User: The target is a Toprim domain-containing protein from Alphaproteobacteria: MPIRVIEMASPFEEHQTRYPLLGRGVGPNWVVMAIVSNCPTSDLRALVARLGGKWSGWTAMCLCPSHADRTPSLSIRQGDRGILVTCHAGCDATDVLRDLRRIANLPRITPAEVSGQQAMQPSAYLAIWRAAGQIEGTLAEHYVRRVRNIWAPLDDLRFHPRCPQGQGSLVSFKPALLVAMRKDGAIKAIQRIFLDPSTATYTDKLVLGQAIGAAWTNGFPAKAIGICEGFETAAAYTSLTGIQAWATMGAKRFHQVNIPASVETVILLADNDAEGRRARDRAAESYRRPGLAIETEWPPGRMNDWAQLLKR

The starting design is a 65-residue minibinder: MTEKEEDGLGEIMMMLLELAMKGASEKELRKELEKFMKERGLDFDPDEVMEFFEDFREELKNGEN

A model of the two together, with the target as the first chain:
Amino acid sequence: MPIRVIEMASPFEEHQTRYPLLGRGVGPNWVVMAIVSNCPTSDLRALVARLGGKWSGWTAMCLCPSHADRTPSLSIRQGDRGILVTCHAGCDATDVLRDLRRIANLPRITPAEVSGQQAMQPSAYLAIWRAAGQIEGTLAEHYVRRVRNIWAPLDDLRFHPRCPQGQGSLVSFKPALLVAMRKDGAIKAIQRIFLDPSTATYTDKLVLGQAIGAAWTNGFPAKAIGICEGFETAAAYTSLTGIQAWATMGAKRFHQVNIPASVETVILLADNDAEGRRARDRAAESYRRPGLAIETEWPPGRMNDWAQLLKR
Amino acid sequence: MTEKEEDGLGEIMMMLLELAMKGASEKELRKELEKFMKERGLDFDPDEVMEFFEDFREELKNGEN
């Protein structure tokens, strides 16, 4: 198995750059904004399997090859230019990378071979996403944990303290939770969940980008996945059940997700109302294919969605 | 595009948008863009950045929930 090994930040190197026009003076965790989480390549997935690793979101925890390890202590993620490694037992990342080379073949990809013709034409959703930071210590974390009572680990979330919201010819700037929507592993859209700074409740939700076929997936596709309309419903379902749930960010897209062939079961988690039942019926027809089991689960009682079970 | 350049382009879009909402002219926007790029060591073509900025503004009008 070839491993693509590129320069990696050590656990002691931090990106101290602060965003000069937006987010300046935001909490200390936004420094981590420079770290990119991408869908792992097939090569990285195979390496993680050889190391006995388990995926949680976009991070795998593995046995470290650089010390005698009986408990997974090595985190591995897919970076833009290679893999990102941290040994929580304190091994030097250079030693870890050296040992990983011994485990696998090492093809090299030159920067010219990965250069795309789209260097100056990123979509607006990607520009906003790149300018945003981690949710830890922000209004977005407060919304997810305290307002919505969702405590499962979540990935593909960012916070932008002055996210643009267009209203005709006017633009306002508001704090927003950003939720990435992926198709075939690539971010194709974001949902912007605008937050009231005084109450930490949302005031509006707007999708930007190419959302058809995309969803928030909260990690690498599992063999069994739920499909929800809303981010909060999907995150709540995962918190309650441990089952990965995807969010389409609208009933219109509920039947339009590009479901990878590796998925063996889809659980339709539509809202329990007339529109949700129609969306469920359309999705059951649309997703029909050989080798895919399609199930439906409704929230208990008269609840409209699974997020209502987390109300206190 | 490098990670530094991608982050820089995002910062540029936000800066230009805030200035435009305060009434800055295209000439004023280009002046601030060139100043920002010089201060940060970014080497974008200003004409391409301004074209991308106009696309960015148009996309914001078309967001949906």
């Amino acid at each position: 198995m070839p491993i693509r090994v590129i320069e990696m930040a050590s656990p002691f190197e931090e990106h101290q750059t602060r965003y000069p026009l937006l987010g300046r003076g935001v909490g200390p965790n936004w420094v981590v904004m420079a770290i990119v989480s991408n869908c792992p390549t097939s090569d990285l997935r195979a390496l993680v399997a050889r190391l006995g690793g388990k995926w949680s979101g976009w991070t795998a925890m593995c046995l470290c090859p650089s010390h005698a390890d009986r408990t997974p202590s090595l985190s591995i993620r897919q970076g833009d230019r290679g893999i990102l490694v941290t040994c929580h037992a304190g091994c030097d990342a250079t030693d870890v990378l050296r040992d990983l080379r011994r485990i696998a073949n090492l093809p090299r990809i030159t920067p010219a071979e990965v250069s795309g013709q789209q260097a100056m034409q990123p979509s607006a959703y990607l520009a906003i996403w790149r300018a945003a930071g981690q949710i830890e210590g922000t209004l977005a974390e407060h919304y997810v944990r305290r307002v919505r009572n969702i405590w499962a680990p979540l990935d593909d979330l960012r916070f932008h303290p002055r996210c643009p919201q267009g209203q005709g010819s006017l633009v306002s700037f508001k704090p927003a939770l950003l939720v990435a929507m992926r198709k075939d592993g690539a971010i194709k859209a974001i949902q912007r969940i605008f937050l009231d700074p005084s109450t930490a409740t949302y005031t509006d939700k707007l999708v930007l980008g190419q959302a058809i076929g995309a969803a928030w997936t909260n990690g690498f596709p599992a063999k069994a996945i739920g499909i929800c309309e809303g981010f909060e419903t999907a995150a709540a379902y995962t918190s309650l059940t441990g089952i990965q749930a995807w969010a389409t960010m609208g009933a219109k897209r509920f039947h339009q997700v590009n479901i990878p062939a590796s998925v063996e079961t889809v659980i339709l988690l539509a809202d329990n109302d007339a529109e949700g039942r129609r969306a469920r019926d359309r999705a059951a027809e649309s997703y029909r294919r050989p080798g895919l089991a399609i199930e439906t689960e409704w929230p208990p009682g008269r609840m409209n969605d699974w997020a209502q079970l987390l109300k206190r | 595009m490098t990670e530094k350049e991608e982050d820089g382009l995002g910062e540029i879009m936000m800066m230009l948008l805030e200035l435009a909402m305060k009434g800055a002219s295209e000439k004023e926007l280009r002046k601030e863009l060139e100043k920002f790029m010089k201060e940060r060591g970014l080497d974008f073509d200003p004409d391409e950045v301004m074209e991308f900025f106009e696309d960015f503004r148009e996309e914001l009008k078309n967001g949906e929930n």

What is the site like?

Expert: It includes a target stretch of helix and loop from A119 to A132, strands and loops between H160 and F173, and strand residues R192 and L206 to L208. The starting binder has no reliably predicted position on the target. All structures and binding effects here come from computation, with nothing measured in an experiment.

User: Would M21Q/F52Y strengthen how the binder grips the target?

Expert: No, predicted binding stays roughly where it was. The binder gains an amide in helix 1 and a ring hydroxyl in helix 3, but still finds no definite pose. The starting design remains the current lead.

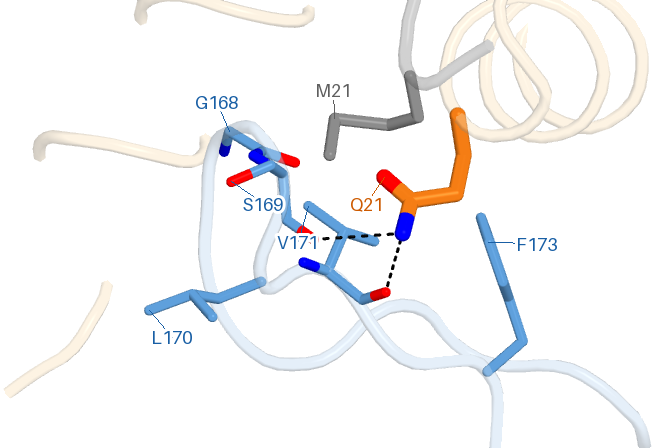
Binder replacement M21Q, with the old side chain gray, the new one orange, and target residues including G168, S169 and F173 blue. These views use one predicted model apiece and draw its polar contacts as dashes; the text follows the consensus of the predictions, so the two can differ.

User: If the binder carried M15E/F44I/F56Y, would its binding get stronger?

Expert: No, it is predicted to weaken instead. Binder helix 1 gains a charge, a loop loses an aromatic ring, and helix 3 gains a hydroxyl. Neither design docks reliably, so contacts cannot explain the loss.

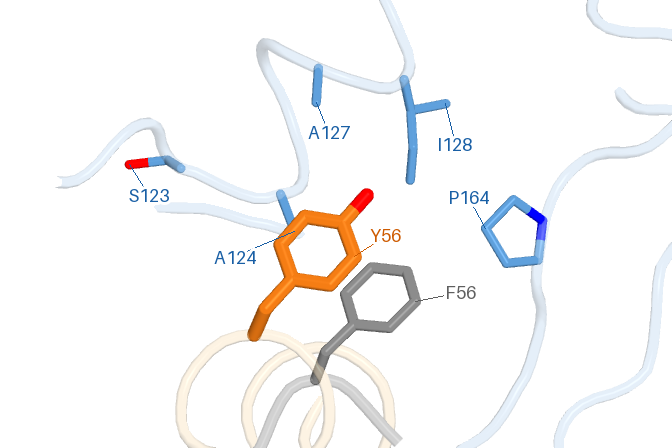
Binder replacement F56Y with target A124, A127, I128 and P164.

User: Is the F36W/F52V/E59H variant a gain, a loss or neutral for binding?

Expert: A predicted loss. The binder's helix 2 takes a larger ring, while helix 3 trades a ring for valine and an acid for histidine. The pose stays uncertain, and so does the cause.

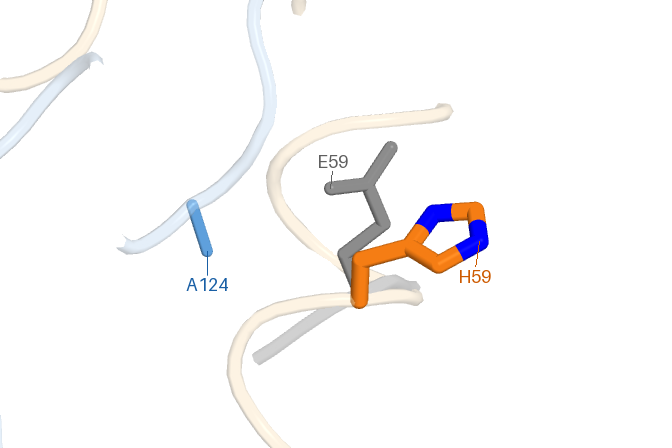
Binder replacement E59H with target A124, the old binder laid onto the new pose.

User: Is V49W/K61Y/E64D likely to gain or lose affinity?

Expert: Likely neither; predicted affinity holds. Adding aromatics to binder helix 3 and shortening an acid in the tail leaves the placement unresolved, and the current lead stays.

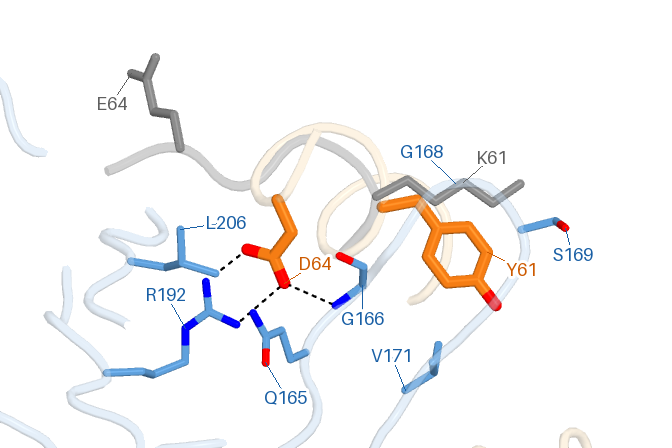
Binder replacements K61Y/E64D with target G166, R192 and L206, the old binder laid onto the new pose.

User: True or false: D7K/M21K/E59D would boost affinity.

Expert: False; computed affinity stays about level. Two lysines make binder helix 1 more positive, and aspartate shortens an acid in helix 3. No clear pose emerges, and the variant is set aside.

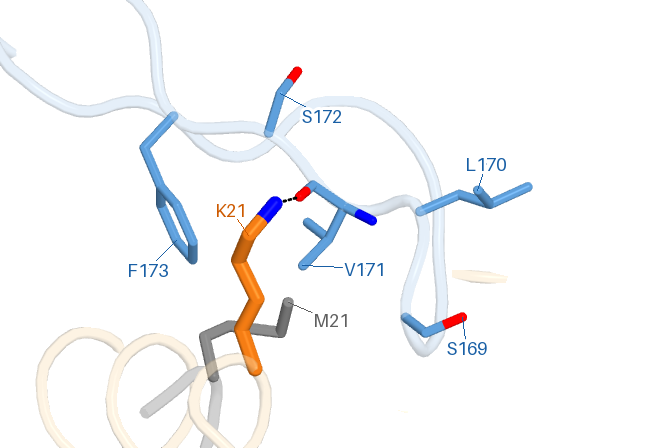
Binder replacement M21K with target S169, V171 and F173.

User: Would F52W/F56N tighten the grip?

Expert: No, it weakens the modelled grip. One ring on binder helix 3 grows, and another gives way to a small polar amide. That could disturb hydrophobic packing, but there is no dependable pose to check this against.

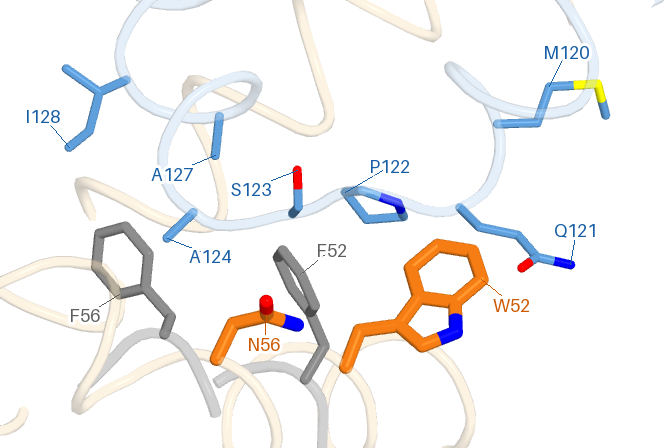
Binder replacements F52W/F56N with target Q121, P122, A124 and A127.

User: With E11K/L17R/M21F, would binding get stronger?

Expert: No, it is expected to weaken. Binder helix 1 has a charge reversed, a leucine turned into a charged arginine, and a methionine made aromatic. The docking is too uncertain to say which matters.

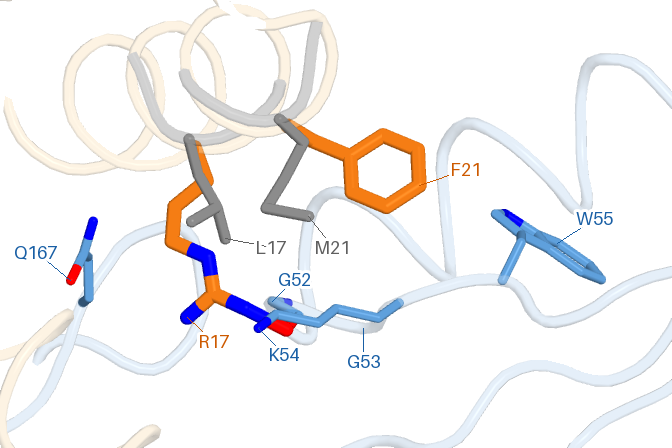
Binder replacements L17R/M21F with target K54, W55 and Q167, the old binder laid onto the new pose.

User: How would you label M1V/E6W/E18Y: gain, loss or neutral?

Expert: Loss, by prediction. Besides changing the binder's first residue, it exchanges two helix 1 acids for aromatics. The added hydrophobic surface yields no settled pose, so there are no trustworthy contacts to compare.

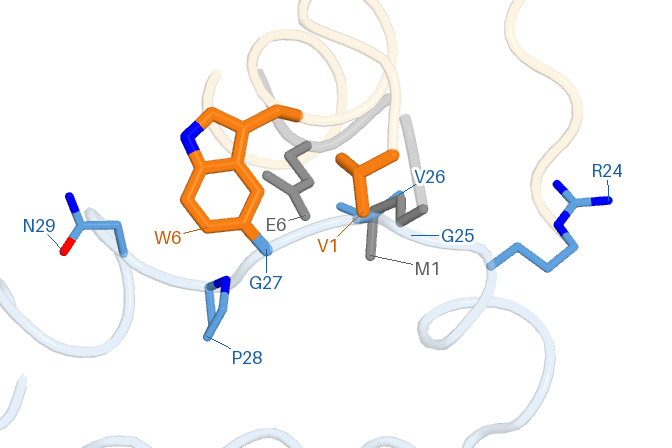
Binder replacements M1V/E6W with target R24 through N29, the old binder laid onto the new pose.

User: Should E11Y/E48I/E59D gain or lose affinity?

Expert: It is predicted to lose affinity. Two binder glutamates become uncharged and a third is shortened, with the binding position still undefined. The starting design is still the current lead.

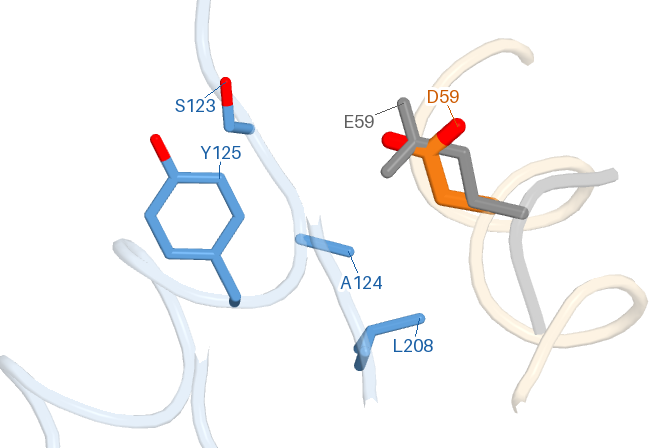
Binder replacement E59D with target S123, A124, Y125 and L208.

User: True or false: D7H/M21Q/L60Y would raise affinity.

Expert: True, predicted affinity rises sharply, and this variant becomes the current lead. The binder now has a well-defined pose. In helix 1, its H7 rests against target M33 and A131 and hydrogen-bonds to the backbone of target R130. Its Q21 touches target S169 and bonds to that residue's backbone. In helix 3, its Y60 lies against target P164 and hydrogen-bonds to the backbone of target Q165 and G166.

Tyrosine and glutamine offer polar groups that leucine and methionine lack, which plausibly suits this exposed backbone. No replacement earns the credit alone, though, and M21Q also appears in the earlier neutral variant with F52Y.

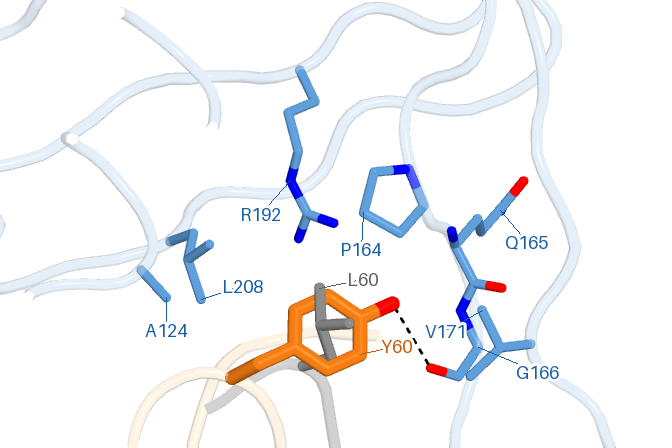
Binder replacement L60Y with target P164, Q165 and G166.

User: Would E59N/G63W/N65Q strengthen the current lead's grip?

Expert: No, the predicted grip weakens greatly, and the defined pose is lost. In the current lead, binder E59 sits against target S123 and A124, bonding to the latter's backbone. Binder G63 only grazes target Q167 and L208, while binder N65 hydrogen-bonds to target R192 and pairs backbone to backbone with target G166. Tryptophan may crowd or stiffen the tail, but the lost charge or the longer amide could also be responsible.

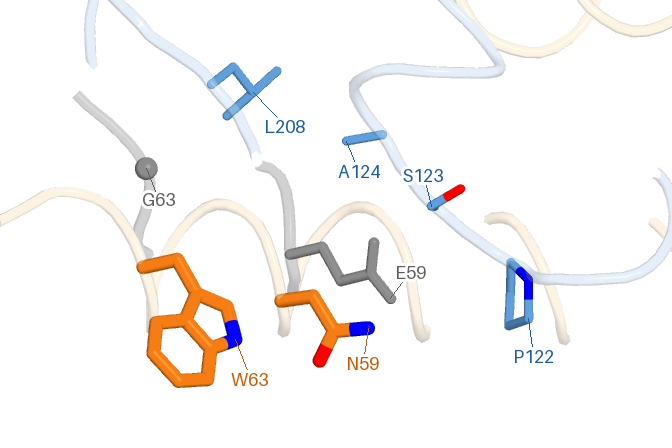
Binder replacements E59N/G63W with target S123, A124 and L208, the variant laid onto the earlier design's pose.

User: If the binder carried H7D/D55N/Y60F, would it bind more strongly?

Expert: No, modelled binding becomes far weaker, and again the binder cannot be placed reliably. Phenylalanine removes the hydroxyl that binder Y60 offers to the target backbone at Q165 and G166. H7D restores the starting acid where histidine meets target R130 and A131, and D55N neutralizes a binder residue lying against target P122. The missing hydroxyl is a plausible cause, but it is not tested alone.

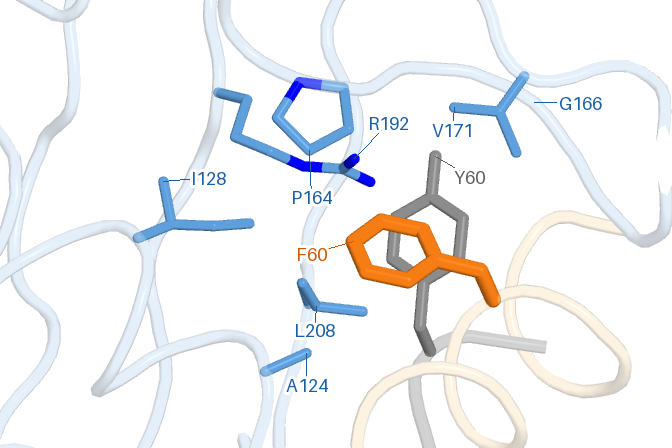
Binder replacement Y60F with target A124, P164 and G166.

User: Gain, loss or neutral for H7K/E59D?

Expert: A predicted gain, making this the current lead. Binder K7 hydrogen-bonds to the backbone of target A131, replacing the histidine's contacts. The shorter binder D59 keeps the contact with target S123 and the bond to the target A124 backbone.

The pose shifts: binder E11 meets target A131, binder M14 meets target A127, and binder Q21 bonds to the target G168 backbone, while binder E64 lets go of target V207. The benefit may come from this overall reseating. K7 and D59 also occur in the neutral D7K/M21K/E59D variant, so their value seems to depend on the rest of the binder.

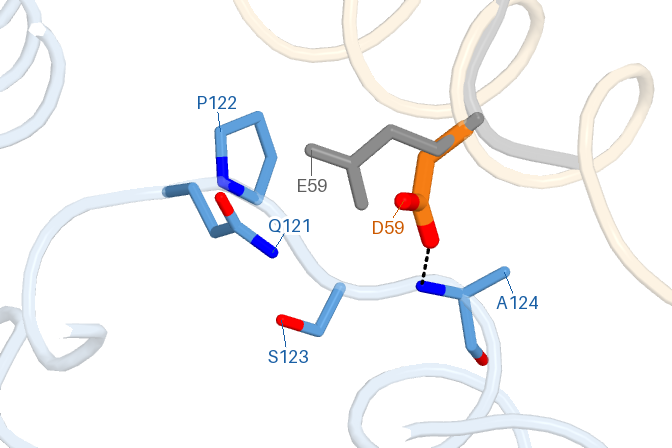
Binder replacement E59D with target P122, S123 and A124, the old binder laid onto the new pose.

User: Is E6D/L9A/F44H likely to gain or lose affinity?

Expert: It is predicted to lose a great deal. Binder D6 retains the salt bridge to target R130 but sits near target D80, a like charge. Binder F44 lies against target L22, whereas H44 meets target W30, as do binder A9, V49 and F52. Binder E11 and M14 lose touch with target A131 and H160, respectively. Charge repulsion may contribute, as may poorer packing within the binder once two hydrophobic side chains are replaced.

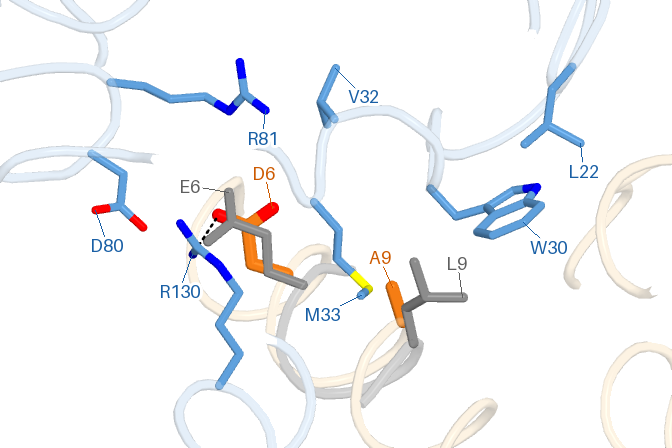
Binder replacements E6D/L9A with target W30, D80 and R130.

User: True or false: E11K/D45T would boost affinity.

Expert: False; computed affinity falls steeply. Binder E11 rests on target A131, which K11 only brushes, and the binder's loop loses the faint contact of its D45 with target L21. The pose moves, separating binder M14 from target A127 and breaking the bond from binder Q21 to target G168. Removing two acids and adding a base may unsettle the docking, though the local contacts hardly explain so large a loss.

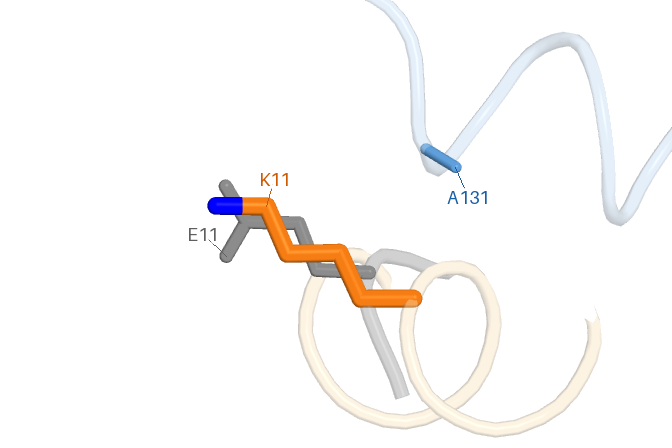
Binder replacement E11K with target A131.

User: Would E3K/E6A/E11Q strengthen the grip?

Expert: No, the predicted grip is much weaker. Binder A6 still touches target R130 but cannot form the salt bridge. Binder Q11 keeps the contact with target A131, and binder position 3 has no steady partner before or after. Farther away, binder Q21 loses target G168 and V171, and binder G63 loses its bond to target Q167. The missing salt bridge is a reasonable suspect, but three acids disappear together. The current lead is unchanged.

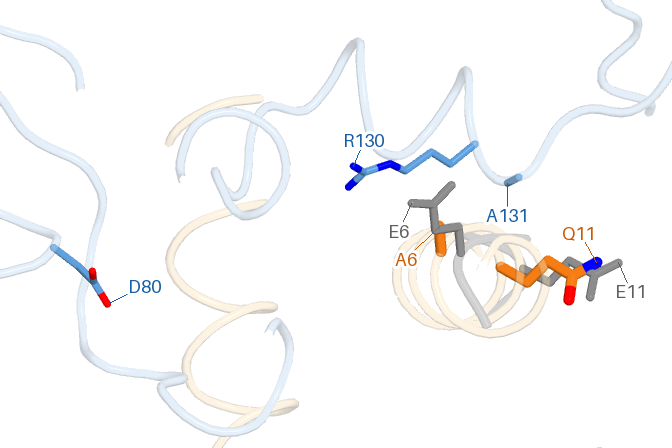
Binder replacements E6A/E11Q with target D80, R130 and A131.

User: If the binder carried L17F/D43N/F52Y, would binding get stronger?

Expert: Yes, it is predicted to get stronger, and this becomes the current lead. Binder F17 keeps leucine's contacts with target P164 and F173 and adds V171, suggesting that the ring fills this hydrophobic patch more fully. Binder Y52 stays against target P122, gives up target Y19 and L22, and hydrogen-bonds to the target Q121 backbone. Binder D43 only skims target R24, and N43 has no lasting contact.

The pose shifts, and binder Q21 loses its bond to target S169. The new contacts point to F17 and Y52, but the three replacements cannot be separated.

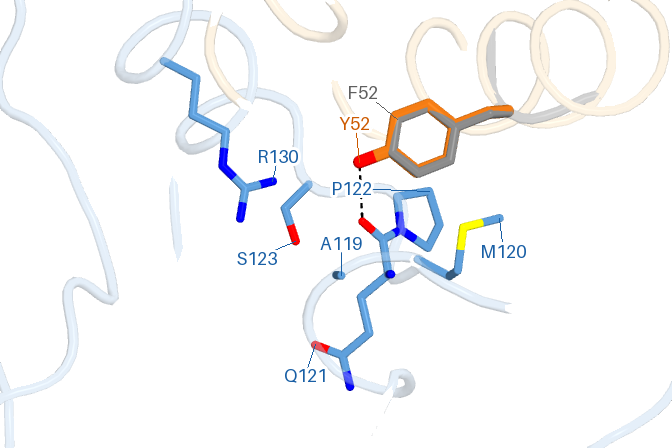
Binder replacement F52Y with target Q121 and P122, the old binder laid onto the new pose.

User: Which design comes out best overall?

Expert: The current lead, which carries D7K/L17F/M21Q/D43N/F52Y/E59D/L60Y relative to the start. It has a confidently modelled interface and is predicted to bind far better than the starting design.

Its sequence is: MTEKEEKGLGEIMMMLFELAQKGASEKELRKELEKFMKERGLNFDPDEVMEYFEDFREDYKNGEN

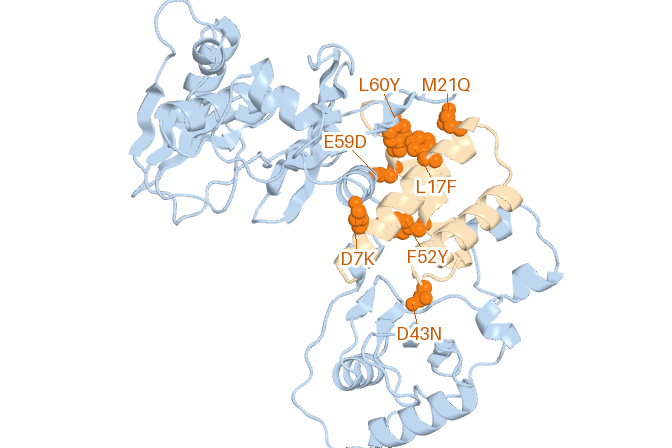
The whole final complex, with the target pale blue, the binder pale orange, and side chains that differ from the start as orange spheres.

User: What does this target want from a binder?

Expert: The predictions favor a hydrophobic centre bordered by hydrogen bonds to the target backbone. On helix 1, binder M13 and M14 cover target A127, I128 and H160, and an aromatic F17 meets target P164, V171 and F173. Binder glutamates E6 and E18 pair with target R130 and R162, while the binder's donors K7 and Q21 reach the target backbone at A131 and G168.

On helix 3, they favor binder tyrosines Y52 and Y60, each combining contact with a target proline and a backbone hydrogen bond. Between them, binder F56 covers target A124 and A127, and the short acid D59 bonds to the target A124 backbone. The binder's tail, with a small G63 and a polar N65, holds target G166, Q167 and R192.

The predictions disfavor variants that strip acids from binder helix 1, bring an acid near target D80, remove the binder's Y60 hydroxyl or put bulk at its G63. Each of those cautions is an inference from replacements made in combination.